Nanobody design against a mannose-6-phosphate isomerase domain protein

The target was a mannose-6-phosphate isomerase type II C-terminal domain-containing protein from unclassified Pelagibacteraceae, possibly one domain of it: MSKLVKRPWGTYTVLAKSKDFLLKKITVLPEGVLSYQSHNYRSEHWIIIEGKATVIINNRTYYKSENENIFIPKKAKHRVINESAKKKLVIIEVQTGTKFLESDIKRYSDIYGRNN

The starting binder was a nanobody of 125 residues: EVQLVESGGRLVRTGGSLRLSCAASGYDASLLGSGWFRQAPGKEREVVAAIQLTNGRTWYADSVKGRFTISRDNAKNTVYLQMNSLKPEDTAVYYCARAAFVSRRLLGPSNFDYWGQGTQVTVSS

Here is the predicted structure of the unmutated complex.
């Protein structure tokens, strides 16, 4: 059973991992705000399972509802925000690329004070 | 890089009105919230009002409800604070700030990434 990882904005679980991809389930609490970040070695494909996502990619804002998807190229600055006061946001994320490491995260802004 | 410049602070009499402006230069699409804070001498910086720039939703400190109105002009990248029925206890340096997102739970100073230099408001009796 995959380990639930807690973060100030919500949780994630790694569902599967191989050398070719990493699969995560991400749950963003109401009003949760992820860091504005980029990655050098991976791209991310997001499918919205529940709720609505406000997604910023390279200084552009996108709104995605259930069953929609969005692609985040490697090196792109991105952030997701759950603007709902009551409902959680659930995303399935597929990471593709050459390295799938937390140390590949570069954080530009984080309302919870984490450095990177 | 975003820079914030407040203007409009001055001396006014009790019961008077004043409008503060906060112009932002630069652009950062990740900054979807704005707020006004104030700090009186010897006191902690406190939220006065906040606005979510995408939908216009607002929040106010109880001490200013009904007297202050926060508003936005997204075309000018400017946020305003209309201050009516001013009281001596409103005397403070007023700061504008920008954040990724604002809500009832995300109004503390640590939520805001960019700050202006402040503008002095003084309310005389």
């Amino acid at each position: 059973m995959s380990k639930l990882v807690k973060r100030p904005w919500g949780t994630y679980t790694v569902l599967a991992k191989s050398k070719d991809f990493l699969l995560k389930k991400i749950t963003v609490l109401p009003e949760g705000v992820l860091s504005y970040q980029s990655h050098n070695y991976r791209s991310e494909h997001w499918i919205i399972i529940e709720g609505k996502a406000t997604v910023i990619i390279n200084n552009r804002t996108y709104y995605k509802s259930e069953n929609e998807n969005i692609f985040i190229p490697k090196k792109a600055k991105h952030r997701v925000i759950n603007e709902s006061a009551k409902k959680k946001l659930v995303i399935i994320e597929v990471q593709t690329g050459t390295k799938f490491l937390e140390s590949d995260i570069k954080r530009y802004s984080d309302i919870y004070g984490r450095n990177n | 890089e975003v820079q914030l410049v407040e203007s409009g602070g001055r001396l006014v009499r009790t019961g008077g009105s004043l409008r503060l402006s906060c112009a932002a230069s630069g652009y950062d699409a990740s900054l979807l919230g704005s707020g006004w804070f104030r700090q009186a001498p010897g006191k902690e910086r406190e939220v006065v009002a906040a606005i979510q720039l995408t939908n216009g939703r607002t929040w106010y400190a109880d001490s200013v409800k009904g007297r202050f109105t926060i508003s936005r002009d997204n075309a000018k990248n400017t946020v305003y604070l209309q201050m009516n029925s001013l009281k001596p206890e409103d005397t403070a340096v007023y700061y504008c700030a920008r954040a990724a997102f604002v809500s009832r739970r995300l109004l503390g100073p640590s939520n805001f990434d960019y700050w202006g230099q402040g503008t002095q408001v003084t309310v005389s009796s």

The site we'll look at comprised the target's strand residues Y36, T54, I56, R60, T61, Y63, R79, I81 and S109, and its loop residues E31, V33, N59, E83, A85 and I111. Numbering is sequential along each chain and follows no antibody scheme.

All structures and outcomes were inferred from computational prediction, and none was measured. Each step made one or more replacements in the best binder so far, which we'll call the reference.

Step 1. We begin in the binder's CDR3, with A100Q/F101V/N111M. The starting design had no reliable placement on the target, so the old residues had no assignable contacts. For the binder in complex with the target, this was predicted to be an affinity-reducing change. The variant could not be placed either, leaving no structural explanation, and the start remained the reference.

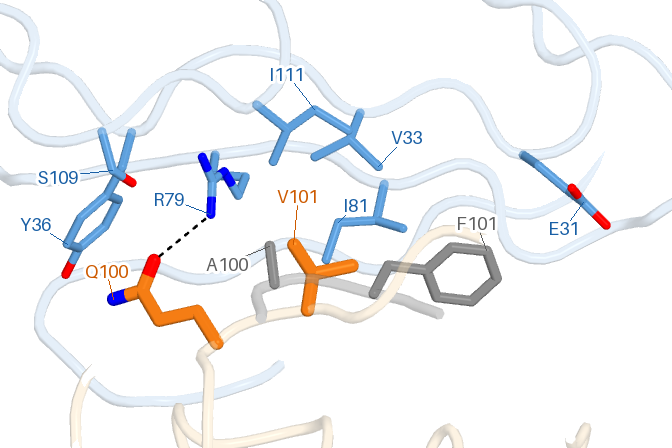
Binder replacements F101V and A100Q, with old side chains in gray, new ones in orange, and target residues including V33, R79 and I81 in blue. Here and below, any dashes link polar atoms that lie close in one sampled model; the text goes by what most predictions agree on, which may be fewer bonds.

Step 2. S30M/S103H/R105Y changed CDR1 and CDR3, again at residues without known partners. Predicted affinity for the target was lower than the reference's. The binding geometry stayed uncertain, no single replacement could be blamed, and the set was dropped.

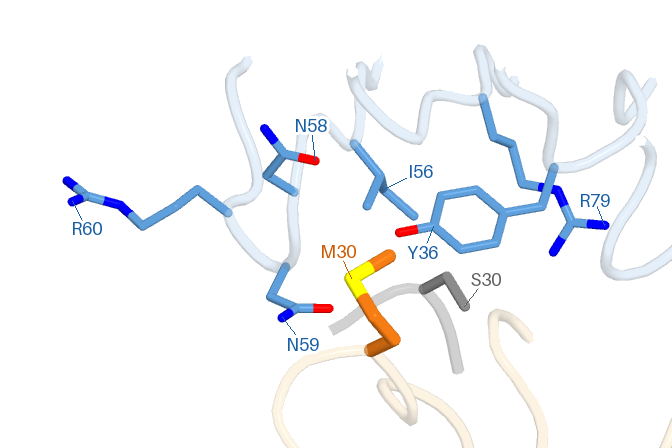
Binder replacement S30M, with target residues including Y36, I56 and R79.

Step 3. A100M alone lengthened a CDR3 alanine whose contacts were still undefined. For this variant, we'd expect weaker binding than the reference's. No dependable pose emerged to show why, and the alanine stayed.

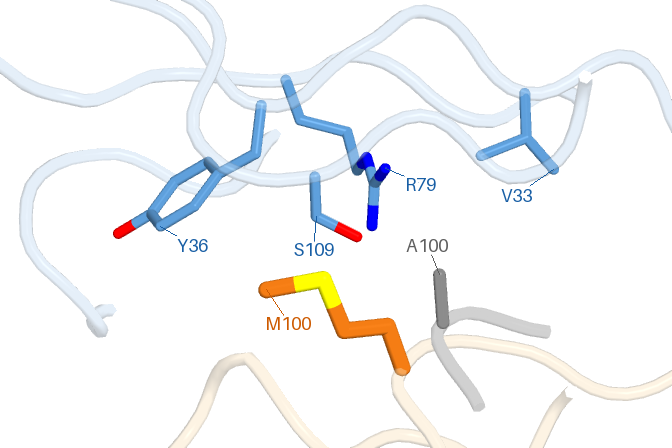
Binder replacement A100M, with target V33, Y36, R79 and S109.

Step 4. S30T added a methyl group to a CDR1 serine with no established partner. In the complex, this was modelled as an affinity-neutral change. T30 rested against target Y36, but that contact brought no clear advantage, so the start was kept.

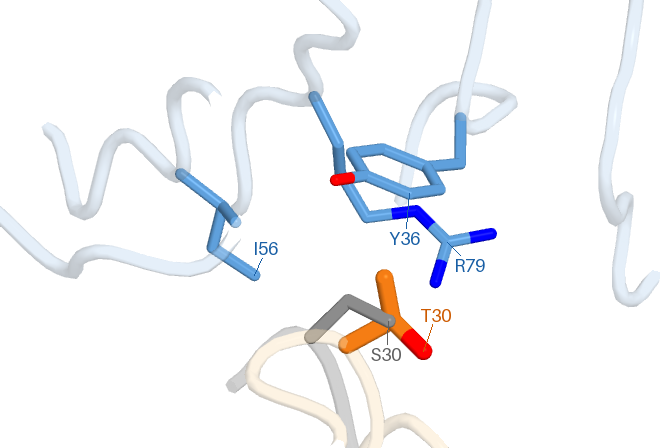
Binder replacement S30T, with target Y36, I56 and R79.

Step 5. S30N/Q52R/L106N altered each CDR of the still unplaced starting design. Computed affinity was far higher, and this variant became the reference. In CDR1, N30 lay against target Y36 and I56 and hydrogen-bonded to target R79. In CDR2, R52 formed salt bridges with target E31 and E83 and a hydrogen bond to the E83 backbone. N106, in CDR3, made no lasting contact. An amide beside an arginine and a positive charge between carboxylates plausibly anchored the binder, though this step could not divide the credit.

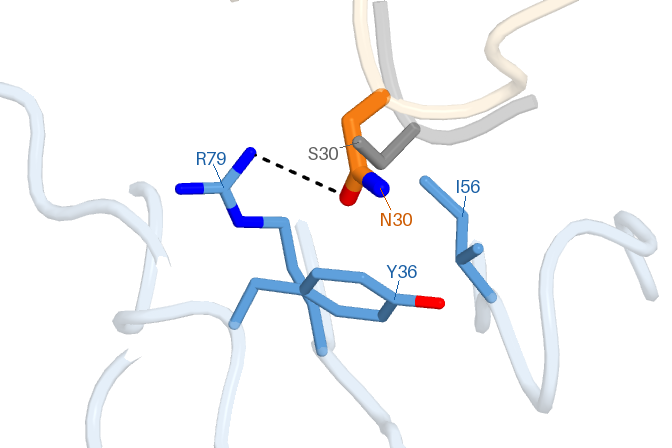
Binder replacement S30N, with target Y36, I56 and R79.

Step 6. S110G removed a CDR3 side chain that had no persistent contact with the target. Here we'd expect binding on par with the reference's. The glycine found no partner either, while contact with target I56 passed from binder N30 to A29. Position 110 probably mattered little to the interface, and the serine was retained.

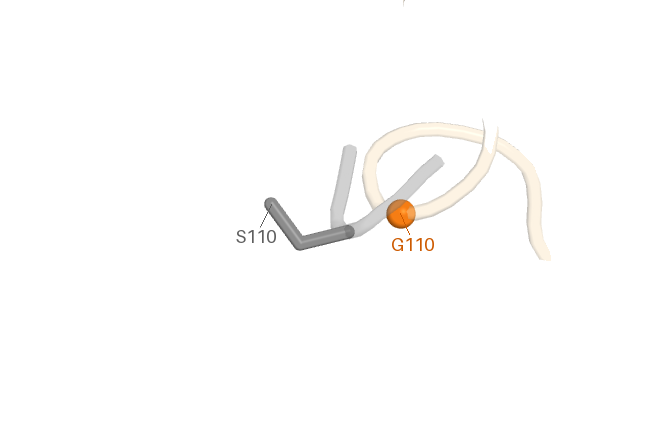
Binder replacement S110G, with no target residue near enough to draw.

Step 7. Next came A29N/N30Y/N55K. In CDR1, A29 had met target N59 through packing and a backbone hydrogen bond, and N30 had engaged target Y36, I56 and R79. In CDR2, N55 had only grazed target E83. The combination was predicted to reduce affinity greatly and was discarded. N29 still touched target N59, but the backbone bonds to it from binder positions 27 and 29 were gone. Y30 lay on target Y36, and its hydrogen bond with target R79 now involved backbone. K55 reached target Y63, and binder L32 reached target I56. The larger CDR1 residues may have disturbed the loop more than the new packing could repay.

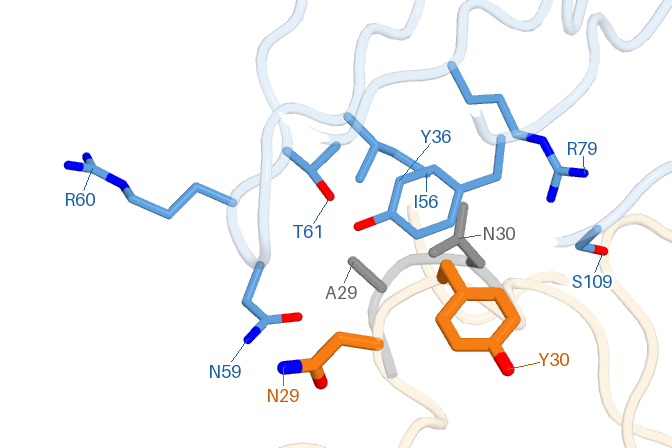
Binder replacements N30Y and A29N, with target residues including Y36, N59 and R79.

Step 8. N30I/T54N/F101L involved N30, the partner of target R79, along with binder T54 in CDR2, which had hydrogen-bonded to target E83, and F101 in CDR3, which had covered target E31, V33, I81 and E83. Predicted affinity fell far below that of the reference, which stood. The binder could no longer be placed reliably. Losing the amide or the aromatic ring could have contributed, but the effects were not separable.

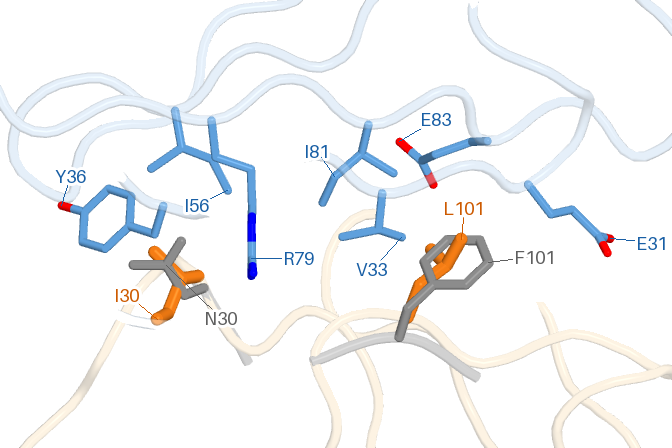
Binder replacements F101L and N30I, with target residues including V33, Y36, R79 and I81.

Step 9. A100M returned, now in a reference where A100 just brushed target R79 and I111. For this variant, we'd expect stronger binding, and it became the new reference. M100 packed against target S109 and I111, and binder A29 gained contact with target I56. The long, flexible side chain apparently filled space that alanine left open. Recall that the same replacement was unfavorable in step 3: it probably helped only once other contacts had positioned the binder.

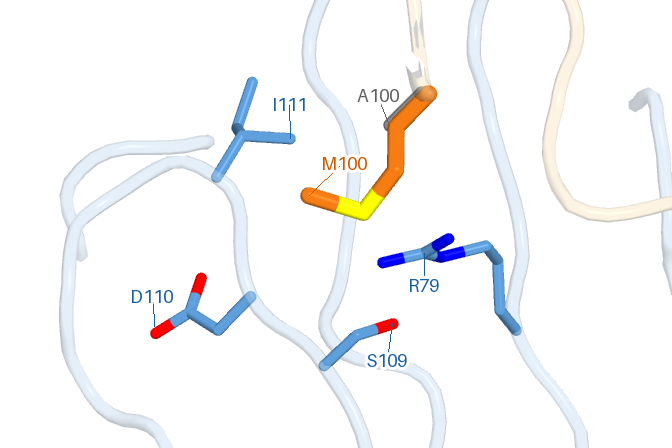
Binder replacement A100M, with target R79, S109, D110 and I111.

Step 10. D28H/L32K/N55Y changed CDR1 and CDR2. L32 had sat against target I81, while D28 and N55 had skimmed target N59 and E83, respectively. This was modelled as a strongly affinity-reducing change and was not kept. The pose became uncertain. A charge beside the target's nonpolar I81 was one possible cause, although the other replacements could not be excluded.

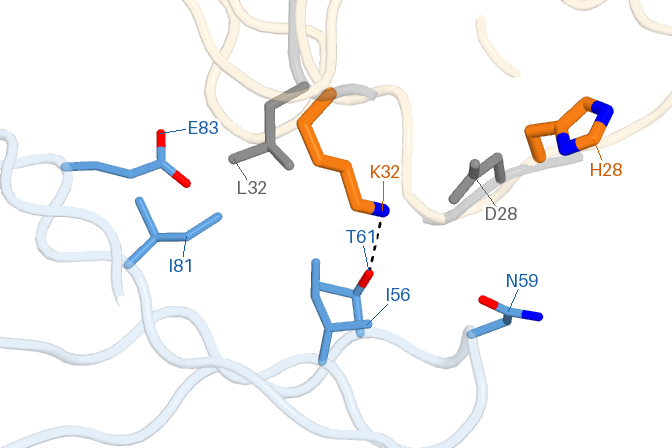
Binder replacements L32K and D28H, with target residues including I56, N59 and I81.

Step 11. N30G removed the CDR1 side chain that leaned on target Y36 and hydrogen-bonded to target R79. Against the reference, computed affinity was far lower. With this replacement alone, the binder lost its well-defined placement, suggesting that the asparagine was an anchor. Glycine may also have loosened the loop. N30 stayed.

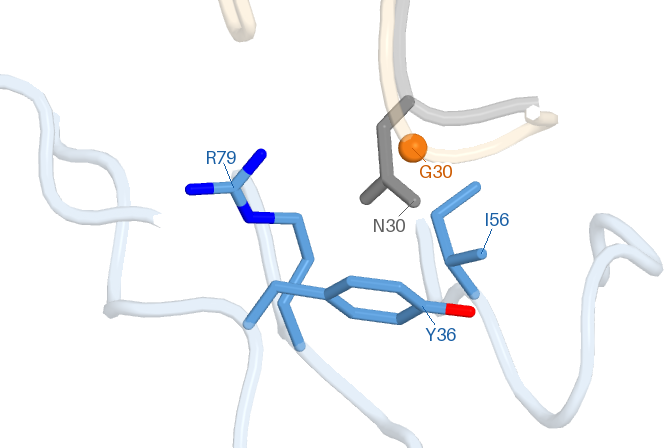
Binder replacement N30G, with target Y36, I56 and R79.

Step 12. N55L put a nonpolar residue of similar size where the CDR2 asparagine had scarcely reached target E83. We'd expect binding to be stronger than the reference's, and the replacement was carried forward. L55 nestled against target Y63 and E83. Nearby, binder R52 added packing against target E83, and binder T54 gained packing and a backbone hydrogen bond with target Y63. Leucine likely suited the tyrosine ring and helped seat the whole loop.

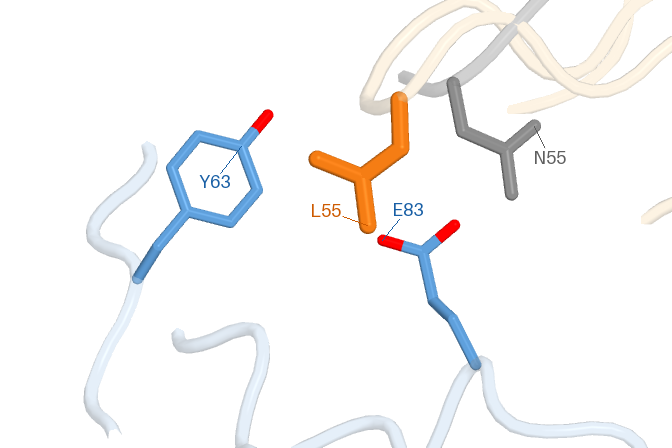
Binder replacement N55L, with target Y63 and E83.

Step 13. L32K was now tried alone, at the CDR1 leucine adjoining target I81. In the complex, it was predicted to be a sharply affinity-reducing change, so the leucine remained. K32 lay along target I56 and T61 instead, hydrogen-bonding to the latter. Binder T54 and F101 gained packing with target E83, but L55 lost it, and A29 lost target I56. The new hydrogen bond presumably could not offset the missing hydrophobic contact and the cost of partly burying a charge.

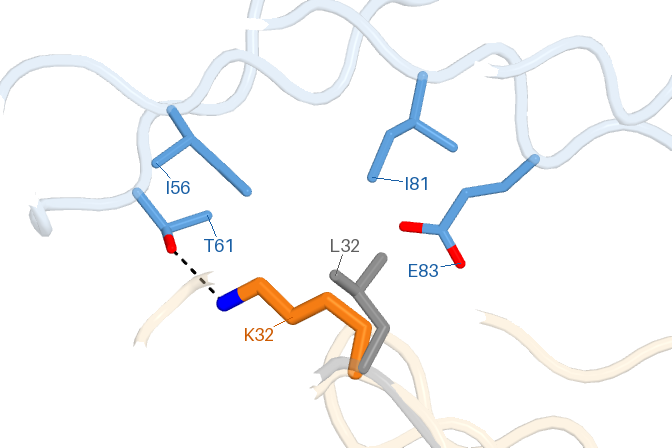
Binder replacement L32K, with target I56, T61, I81 and E83.

Step 14. A29S/N30G/M100A changed CDR1 and CDR3. A29 had contacted target I56 and N59, N30 target Y36 and R79, and M100 target I111. Predicted affinity was far below the reference's, and the set was dropped. S29 touched and hydrogen-bonded to target N59, G30 had only a backbone bond to target R79, and A100 hardly reached target I111. Binder L32 gained target I56, but Y27 lost its bond to target N59 and binder T54 its packing with target Y63. The smaller residues at 30 and 100 probably both hurt, as steps 9 and 11 suggested. The serine's own effect was unknown.

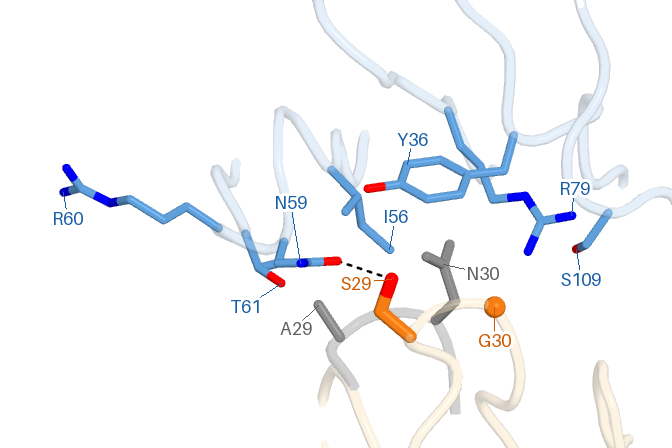
Binder replacements A29S and N30G, with target residues including Y36, I56, N59 and R79.

Step 15. N30E/L32Y/R57H replaced the CDR1 partners of target Y36, R79 and I81, plus a CDR2 arginine salt-bridged to target E31. For this variant, we'd expect much weaker binding, and the reference held. E30 kept target Y36 but hydrogen-bonded to target S109. Y32 spread over target I56, R79 and I81, bonding to R79, while H57 merely grazed target E83. Binder Y27 lost its hold on target N59, and A29 left target I56. The lost salt bridge and CDR1 contacts may together have outweighed what the tyrosine added.

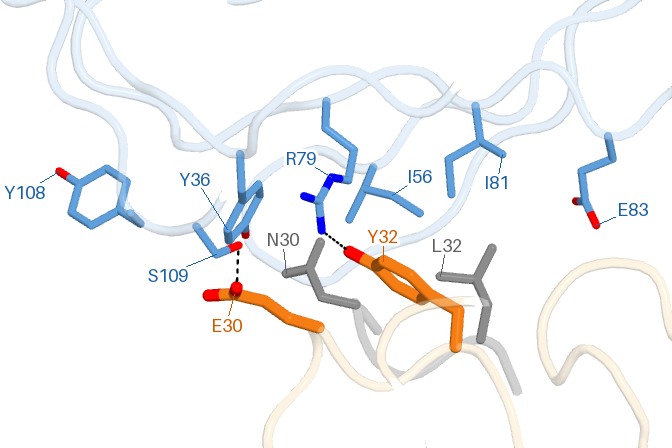
Binder replacements N30E and L32Y, with target residues including Y36, R79, I81 and S109.

Step 16. In N30S/F101L/R104P, the old N30 had engaged target Y36 and R79, F101 had covered target E31, V33 and I81, and R104, also in CDR3, had no stable partner. Modelled affinity dropped steeply, and the variant was set aside. No trustworthy pose remained. Losing the asparagine was a plausible cause, as were removing the ring and constraining the loop with proline.

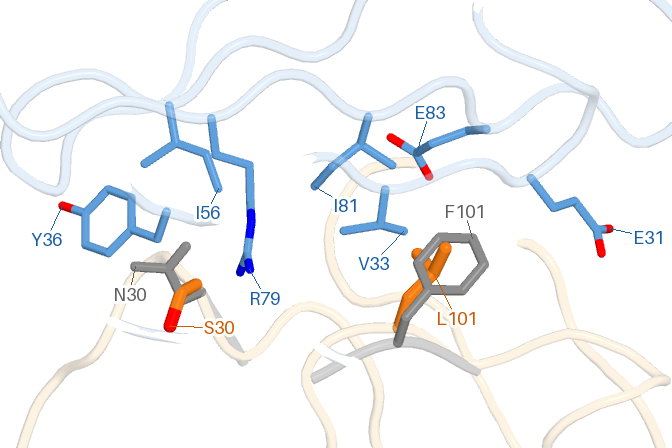
Binder replacements F101L and N30S, with target residues including V33, Y36, R79 and I81.

Step 17. F101I changed only the CDR3 ring lying across target E31, V33 and I81. Predicted affinity was lower than the reference's. I101 made just a glancing contact with target I81, probably because the shorter, branched side chain could not span the patch. The phenylalanine was kept.

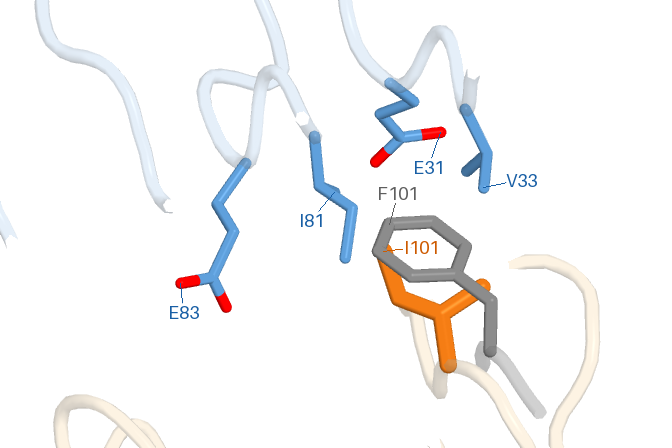
Binder replacement F101I, with target E31, V33, I81 and E83.

The best design overall came from step 12 and carried S30N/Q52R/N55L/A100M/L106N. Its interface was modelled with confidence, and its predicted binding was far stronger than the start's.

Its sequence was: EVQLVESGGRLVRTGGSLRLSCAASGYDANLLGSGWFRQAPGKEREVVAAIRLTLGRTWYADSVKGRFTISRDNAKNTVYLQMNSLKPEDTAVYYCARAMFVSRRNLGPSNFDYWGQGTQVTVSS

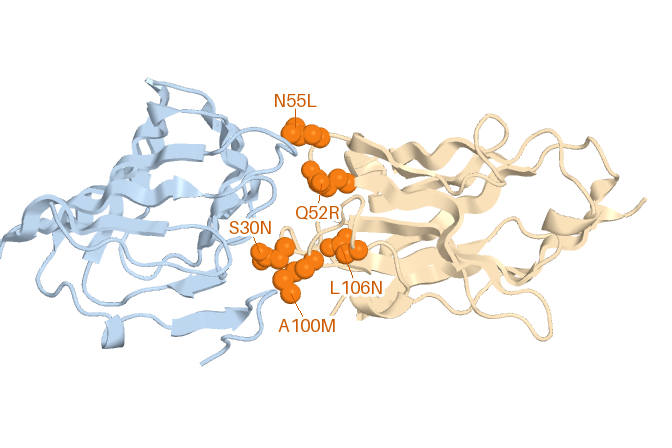
The whole final complex, with the target in pale blue, the binder in pale orange, and side chains that differ from the start as orange spheres.

So what did this target want from a binder? In CDR1, the predictions favored asparagine at 30, against target Y36 and R79, and a nonpolar leucine at 32, against target I81. They also favored designs in which binder Y27 and A29 kept their backbone hydrogen bonds to target N59.

In CDR2, the favored design met the target's acidic E31 and E83 with R52, supported by R57 at E31 and by a hydrogen bond from binder T54 to E83. Leucine at 55 added packing against target Y63. In CDR3, the predictions preferred an aromatic ring at 101 over target V33 and I81 and, once the pose was established, methionine at 100 reaching target I111.

They argued against glycine at 30, lysine at 32 and isoleucine at 101, each tested alone. Every combination that removed N30 also fared far worse, even when new contacts appeared. Once the binder had a defined pose, the predicted gains came from keeping its anchors and putting nonpolar side chains at positions that had only just reached the target.